Tuning a minibinder against PilT

The target is the twitching motility protein PilT from Gammaproteobacteria, possibly just one domain of it. The site is mostly helical, with a short stretch of loop, and mixes hydrophobic side chains with polar and charged ones.

The target sequence: MTAYLDVSTILSPLLTQFQPESVLIVGETARDFYQDKNDTRSQVLTTPFNLDKLSTIVTVDLAIISEITDTLVKPQALEWLGMIRNCYAQHIIVISDIEQSTQQGWQLADFLGMGMKHVATTAKYQIFSYAIENYQLKREWQNSQFWANPENYDKYRW

The starting design, a 65-residue minibinder: DEDEEEEREYLRRLRKRLRKRVKAINEALARAEDDDDSAEEVARLRSSKLKIARRMFKIEMRLRQ

Structure prediction before any mutation:
């Protein structure tokens, strides 16, 4: 496997498997990587990311979120993501720019504290999911009994 | 201390009630989506949902302290 996967390579299998009936796209990075369907009932949110814009969206099956961890002050980003998770999306993929989100103070524990799981890391981005029972990346060996359980890996880092 | 534990339990109960309200709002929105004459009701429901979502998040932050 090449050492770096672009985000589209990671997202395309997830979208094919998941086939969401409705999608919320947040940020231009997510929009640039989401190329799959004009026919899904997609809603797009771009800057500025004020919370009032959430009142304009319909609850969606999948939210693909970028730029929130990268550009908002961390307390605001946590509120934004927490509100989406609680009330607006059943499933979430977060595309987080590693450098920019670190500058905002994000650490792995912040994502885990929101109930998210790590999906993949590219050279520039780290990708997390919420409530996605998707193990395309794990199906290569199809061994859920392996010693390093991904769920326990996230818990033991603290 | 005991005052902090009482506050946490109160917040957990409040969060549970708010989750039920959101579920009810989502069901009402689903019904209104089938009725083209419901735009004003949809707007009110969405505004109420936003307020509840913010309140739920603040509760979650308090519970993590």
């Amino acid at each position: 496997m090449t050492a770096y996967l672009d985000v589209s390579t990671i997202l395309s299998p997830l979208l094919t498997q998941f086939q969401p009936e409705s999608v919320l796209i947040v940020g231009e990075t997510a929009r640039d990587f989401y190329q799959d369907k004009n026919d899904t009932r997609s809603q797009v949110l771009t800057t500025p990311f004020n919370l009032d814009k959430l009142s304009t969206i319909v609850t969606v099956d999948l939210a693909i979120i970028s730029e929130i961890t990268d550009t908002l002050v961390k307390p605001q980003a946590l509120e934004w993501l927490g509100m989406i998770r609680n009330c607006y999306a059943q499933h979430i993929i977060v595309i987080s720019d590693i450098e920019q989100s670190t500058q905002q103070g994000w650490q792995l524990a912040d994502f885990l504290g929101m109930g998210m799981k790590h999906v993949a890391t590219t050279a520039k981005y780290q990708i997390f999911s919420y409530a996605i029972e998707n193990y395309q990346l794990k199906r290569e060996w199809q061994n859920s009994q392996f010693w390093a359980n991904p769920e326990n890996y996230d818990k033991y880092r603290w | 201390d005991e005052d902090e534990e009482e506050e946490r339990e109160y917040l957990r109960r409040l969060r549970k009630r708010l989750r039920k309200r959101v579920k009810a709002i989502n069901e009402a929105l689903a019904r209104a989506e089938d009725d083209d004459d419901s735009a004003e009701e949809v707007a009110r429901l969405r505004s109420s949902k936003l307020k509840i979502a913010r309140r739920m998040f603040k509760i979650e932050m308090r519970l993590r302290q």

All structures and outcomes here are computed, and none has been confirmed by experiment. The binder meets the target mainly through its second helix. Each mutant is built on, and compared with, the incumbent, meaning the best design so far.

The first mutant changes binder Val22 to Phe. The valine, on the first helix, rests against target Cys87. Following this mutation, the target is predicted to be bound far less well than by the incumbent. The ring still touches Cys87, but binder Glu60 loses its salt bridge to target Arg85 and its hydrogen bond to Asn86. The extra bulk probably shifts how the binder sits.

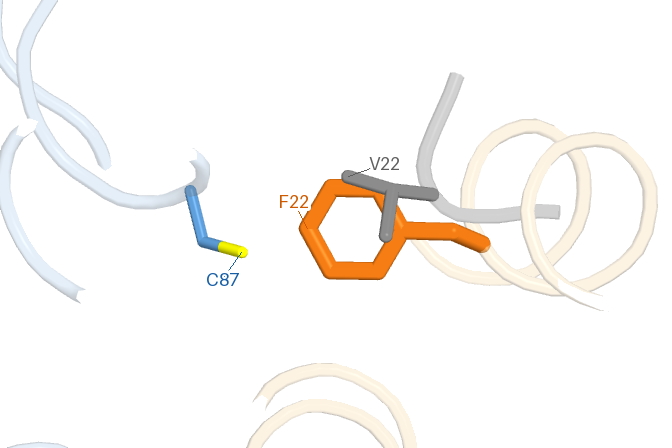
Val22 to Phe beside target Cys87, with the old side chain gray, the new one orange and target residues blue. Only one of the repeated predictions is pictured each time, with dashes for its possible hydrogen bonds; the text goes by what most predictions agree on, which may be fewer bonds.

Next is Lys49 to Ser. This second-helix lysine hydrogen-bonds to target Thr59 and the Cys87 backbone, and lies against Cys87 and Tyr88. Versus the incumbent, the mutant is predicted to bind far worse. No reliable binding pose emerges. Serine is presumably too short to supply either the packing or the hydrogen bonds.

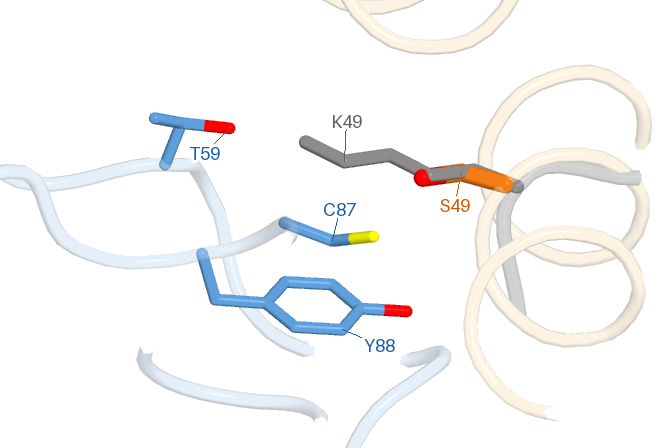
Lys49 to Ser with target Thr59, Cys87 and Tyr88.

Three second-helix mutations come together: Arg46 to Gln, Arg54 to Glu and Lys58 to Phe. Arg46 leans on target Ser55, Arg54 covers Leu51 and Met83 while pairing with Glu79, and Lys58 has no consistent partner. The modelled interface is plausibly far less stable, and the binder's placement becomes uncertain. Putting an acid opposite Glu79 is a natural suspect, though the mutations cannot be separated.

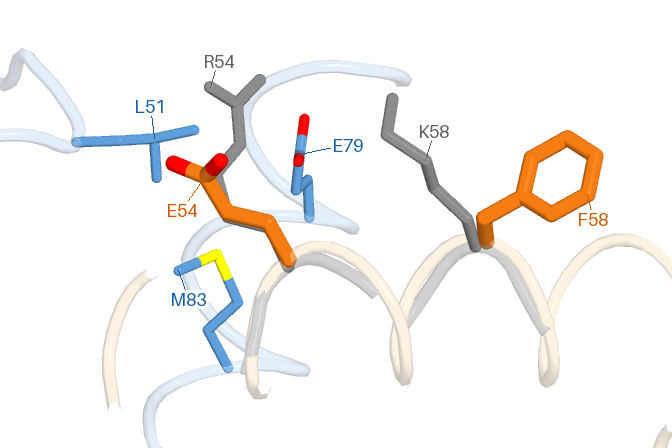
Arg54 to Glu and Lys58 to Phe, overlaid on the incumbent's pose near target Leu51, Glu79 and Met83.

Now take Leu50 to Ile. The leucine nestles against target Leu54, Ser55 and Met83, and its backbone hydrogen-bonds to Tyr88. This mutation is predicted to weaken binding. Isoleucine keeps Leu54 and Met83 but loses Ser55 and the hydrogen bond. The two are equally large, so branching closer to the backbone likely gives a poorer fit.

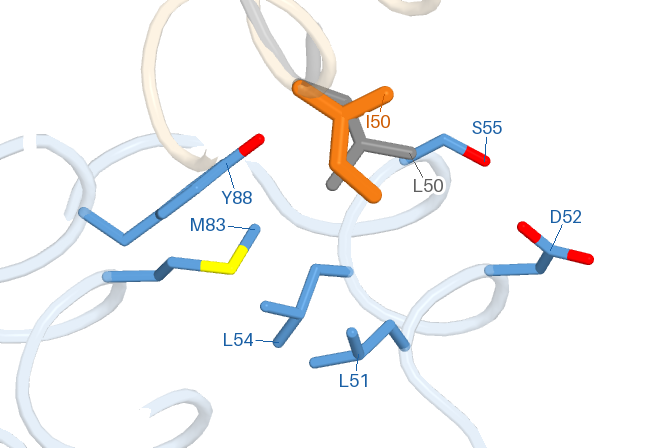
Leu50 to Ile among target residues including Leu54, Ser55, Met83 and Tyr88.

Another mutant combines Asn26 to Tyr, Arg46 to Glu and Arg54 to Met. Asn26, on the first helix, only grazes target Thr59, while the arginines meet Ser55 and the Leu51, Glu79 and Met83 patch. When these are applied, computed contact with the target should weaken sharply. There is no trustworthy pose to inspect. Methionine cannot form the Glu79 salt bridge, but the bulky tyrosine or the charge reversal could matter as much.

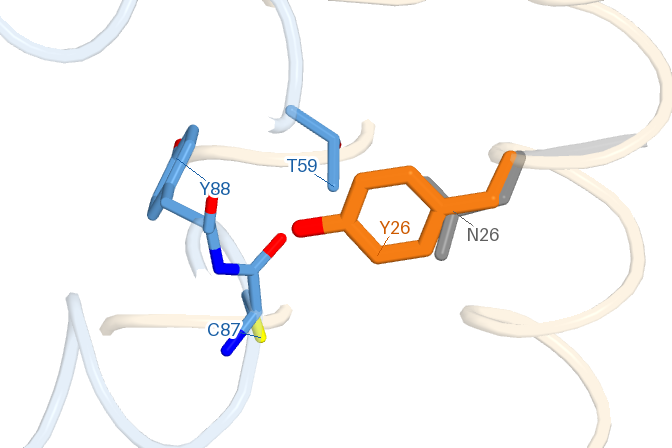
Asn26 to Tyr, overlaid on the incumbent's pose near target Thr59, Cys87 and Tyr88.

Glu60 to Leu replaces the second-helix acid that pairs with target Arg85 and hydrogen-bonds to Asn86. With this mutation, predicted binding weakens. Leucine merely brushes both residues, and a hydrocarbon side chain probably has little to offer such polar partners.

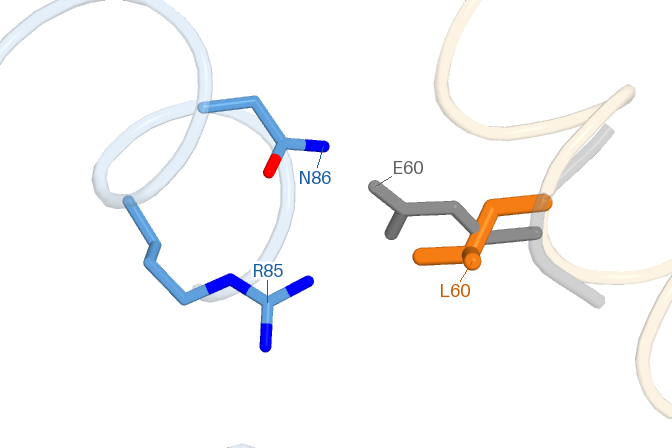
Glu60 to Leu with target Arg85 and Asn86.

Then come Asn26 to Ile, Lys49 to Pro and Phe57 to Met. Asn26 skims target Thr59, Lys49 engages Thr59, Cys87 and Tyr88, and Phe57, on the second helix, lies across Leu78, Glu79 and Gly82. Following these mutations, the target is expected to be bound far more weakly, and no dependable pose is found. Proline removes the lysine's hydrogen bonds and tends to break helices, which could suffice, but the other changes may contribute.

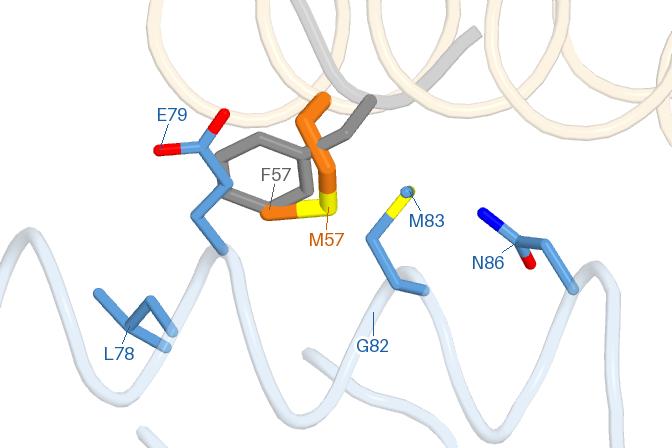
Phe57 to Met with target Leu78, Glu79, Gly82, Met83 and Asn86.

The next set is Ser38 to Ala, Met61 to Gln and Arg64 to Ala. Ser38, in the binder's loop, and Met61, on its second helix, have no lasting target contact. Arg64 hydrogen-bonds to the target's Gly113 backbone but sits near the similarly charged Arg85. Versus the incumbent, this mutant is predicted to bind about equally well, and it is not kept. None of the new residues holds a contact. Losing the hydrogen bond may be offset by relieving the repulsion.

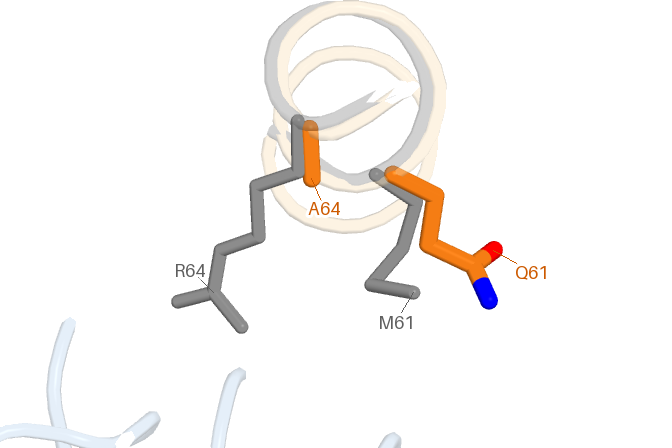
Arg64 to Ala and Met61 to Gln, with the old binder overlaid on the new pose and no target residue near enough to draw.

Glu60 to Phe puts a ring in place of the acid that holds target Arg85 and Asn86. The modelled interface afterwards is plausibly less stable. The ring makes only glancing contact with Arg85, Gly113 and Met114, which apparently cannot repay the lost polar bonds.

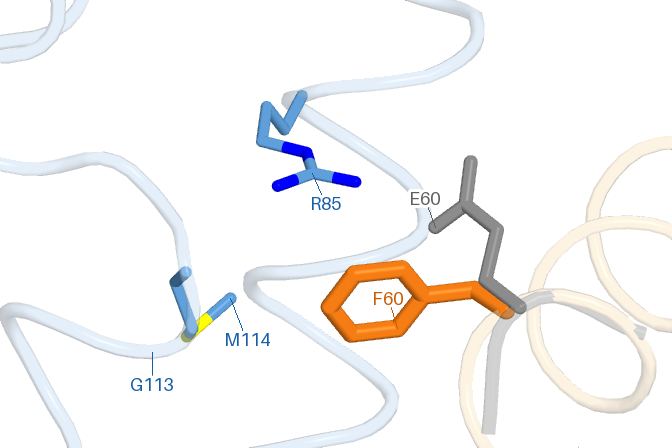
Glu60 to Phe near target Arg85, Gly113 and Met114, with the old binder overlaid on the new pose.

Lys49 to Ile swaps out the side chain that bonds to target Thr59 and Cys87 and lies along Tyr88. The mutation is predicted to weaken binding. Isoleucine retains only the Tyr88 packing. That may be why it costs less than serine, suggesting that both lysine's carbon chain and its amine are useful.

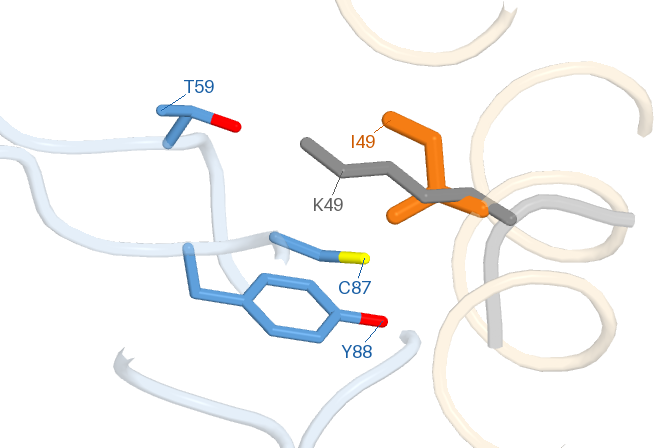
Lys49 to Ile with target Thr59, Cys87 and Tyr88.

Phe57 to Arg changes the ring that covers target Leu78, Glu79 and Gly82. When it is applied, modelled contact with the target should weaken greatly. The binder no longer has a well-defined position. Although Glu79 offers an opposite charge, the spot seems to need a hydrophobic face, settling into the room left by glycine's lack of a side chain.

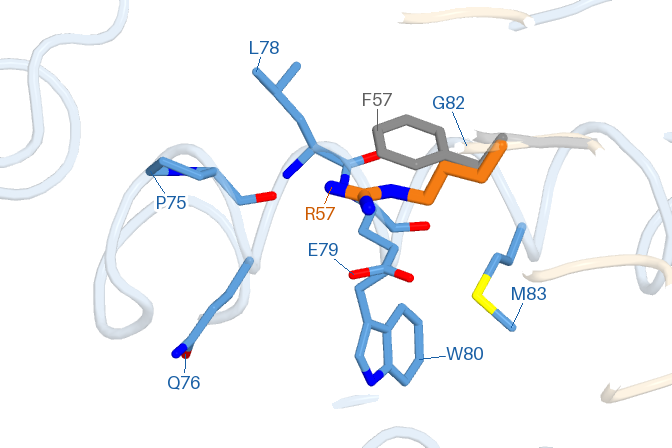
Phe57 to Arg, overlaid on the incumbent's pose among target residues including Leu78, Glu79 and Gly82.

Lys49 to Arg keeps the charge of the residue facing target Thr59, Cys87 and Tyr88. With this mutation, predicted binding weakens. Arginine keeps Thr59 and Tyr88 and adds a hydrogen bond to the Ile57 backbone, but lets go of Cys87, whose backbone bonds to binder Asn26 instead. Charge alone seems insufficient, and lysine's smaller tip probably fits better.

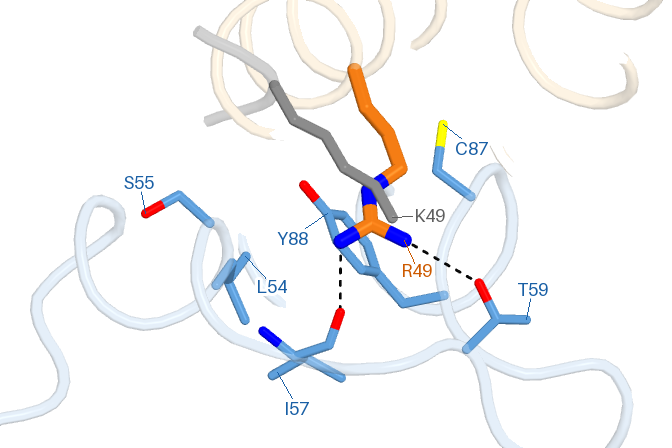
Lys49 to Arg among target residues including Ile57, Thr59, Cys87 and Tyr88.

Glu60 to Arg reverses the charge of the partner of target Arg85 and Asn86. Following this mutation, the target is predicted to be bound far worse than by the incumbent. The new arginine sits near Arg85, and binder Phe57 slips off target Gly82. Repulsion on top of the lost bonds would explain a heavier cost than with leucine or phenylalanine.

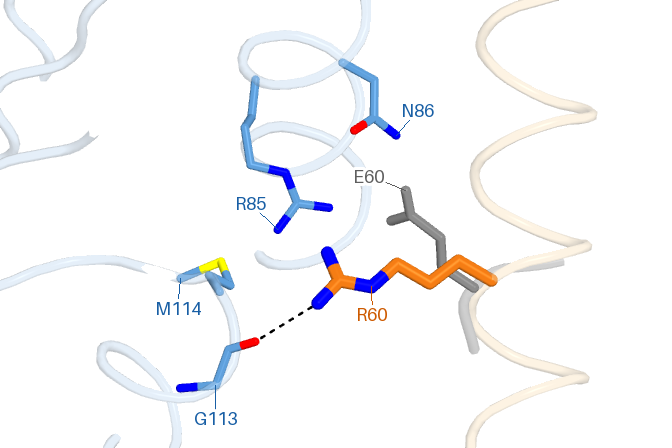
Glu60 to Arg with target Arg85, Asn86, Gly113 and Met114.

Arg46 to Lys, Leu50 to Glu and Arg64 to Ala arrive together. The old residues meet, respectively, target Ser55, the patch around Leu54 and Met83, and the Gly113 backbone. Versus the incumbent, the mutant is expected to bind far worse, with no credible pose. Ala64 was tolerated in an earlier combination and lysine is a conservative swap, so suspicion falls on an acid in leucine's hydrophobic seat, without proof.

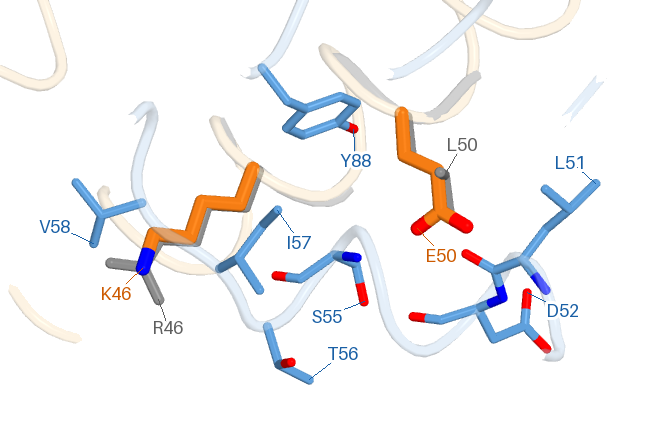
Leu50 to Glu and Arg46 to Lys, overlaid on the incumbent's pose near target residues including Leu51, Asp52, Ser55 and Tyr88.

Consider Arg46 to Glu, Arg54 to Ser and Glu60 to Lys. Arg46 touches target Ser55, while Arg54 and Glu60 form salt bridges with Glu79 and Arg85. The modelled interface is plausibly far less stable, and the docking is too uncertain to read. Neither bridge can survive these substitutions, and a positive charge at position 60 was already costly alone, but the blame cannot be divided.

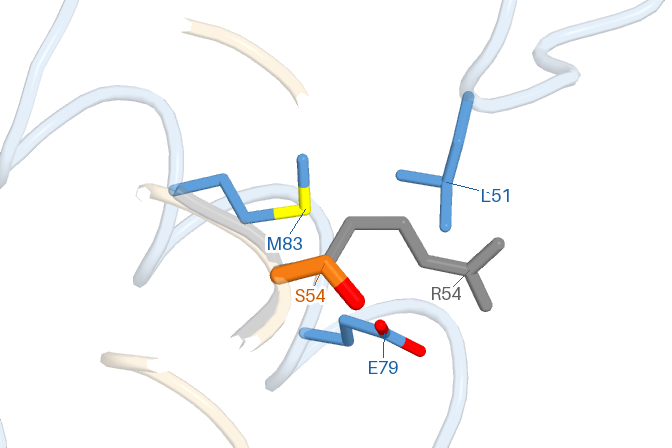
Arg54 to Ser, overlaid on the incumbent's pose near target Leu51, Glu79 and Met83.

Asn26 to Asp alters the first-helix residue that just reaches target Thr59. The mutation is predicted to improve binding, and this mutant becomes the incumbent. Aspartate makes a hydrogen bond to Thr59. It is nearly the same shape as asparagine, so the likely gain is a stronger acceptor with no added bulk.

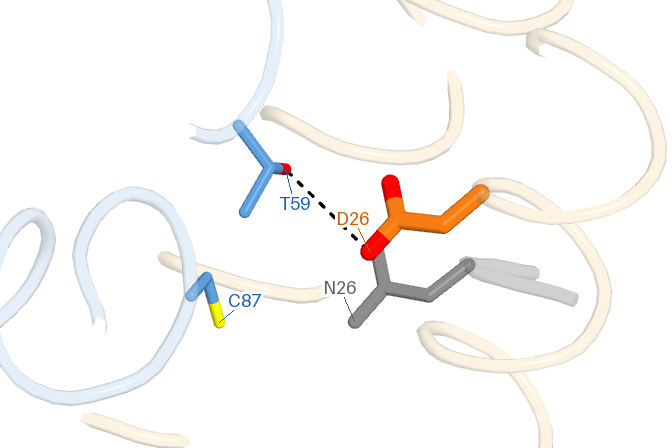
Asn26 to Asp with target Thr59 and Cys87.

With Asp26 in place, Glu60 to Asp shortens the acid bonded to target Arg85 and Asn86. When it is applied, computed contact should persist about unchanged, so Glu60 stays. Aspartate keeps both bonds. Binder Met56 now touches Asn86, and binder Arg15 hydrogen-bonds to Asn86 while approaching the like charge of Arg85. The carboxylate seems to matter more than the length.

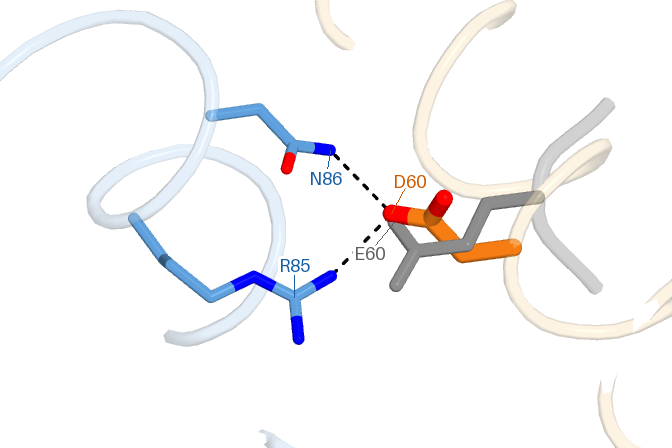
Glu60 to Asp with target Arg85 and Asn86.

Arg19 to Ser, Ser38 to Ala and Arg46 to Lys are also made on the Asp26 design. Arg19, on the first helix, and Ser38 have no regular target partner, while Arg46 here rests on target Ser55 and hydrogen-bonds to the Thr56 backbone. With these mutations, predicted binding improves, and all three are kept. Lys46 lies against Ser55 and Thr56 without that hydrogen bond, binder Leu50 gains contact with target Leu51, and Ser19 and Ala38 stay out of the interface. Closer seating may help, but no mutant isolates the cause.

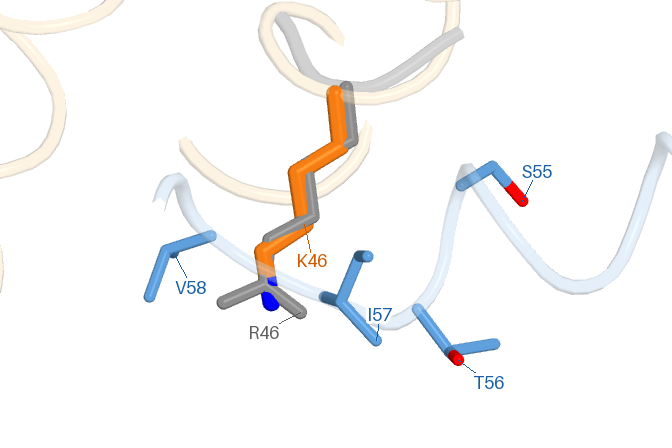
Arg46 to Lys with target Ser55, Thr56, Ile57 and Val58.

That mutant is the best overall. It carries Arg19 to Ser, Asn26 to Asp, Ser38 to Ala and Arg46 to Lys, has a confidently modelled interface, and is predicted to bind better than the start.

The final sequence: DEDEEEEREYLRRLRKRLSKRVKAIDEALARAEDDDDAAEEVARLKSSKLKIARRMFKIEMRLRQ

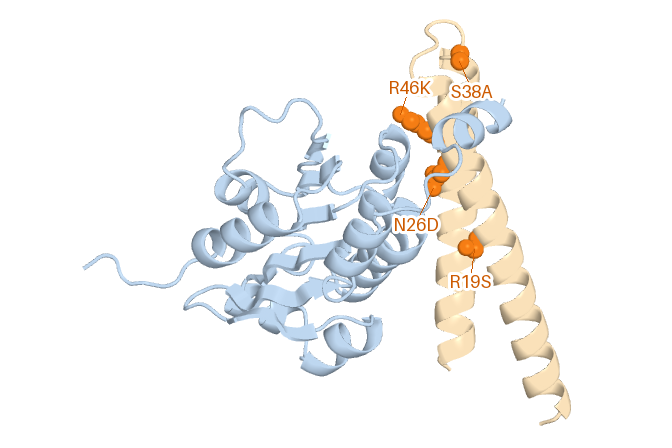
The whole final complex, with the target pale blue, the binder pale orange and side chains that differ from the start as orange spheres.

So what does this target want? The predictions favor a hydrophobic center on the binder's second helix, with leucine at position 50 against target Leu51, Leu54 and Ser55, and phenylalanine at 57 over Leu78 and Gly82. Binder Ala53 and Met56 also pack against target Cys87, though neither was varied. Around that center they favor lysine at 49 for target Thr59, Cys87 and Tyr88, aspartate at 26 for Thr59, and either acid at 60 for Arg85 and Asn86. Arginine at 54, paired with target Glu79, and lysine at 46 belong to the best design, but were only ever varied in combination. Arg64 looks dispensable.

The predictions argue against a bulky ring at binder position 22, isoleucine or probably an acid at 50, arginine at 57, any of the tested replacements for Lys49, and hydrophobic or especially positive side chains at 60.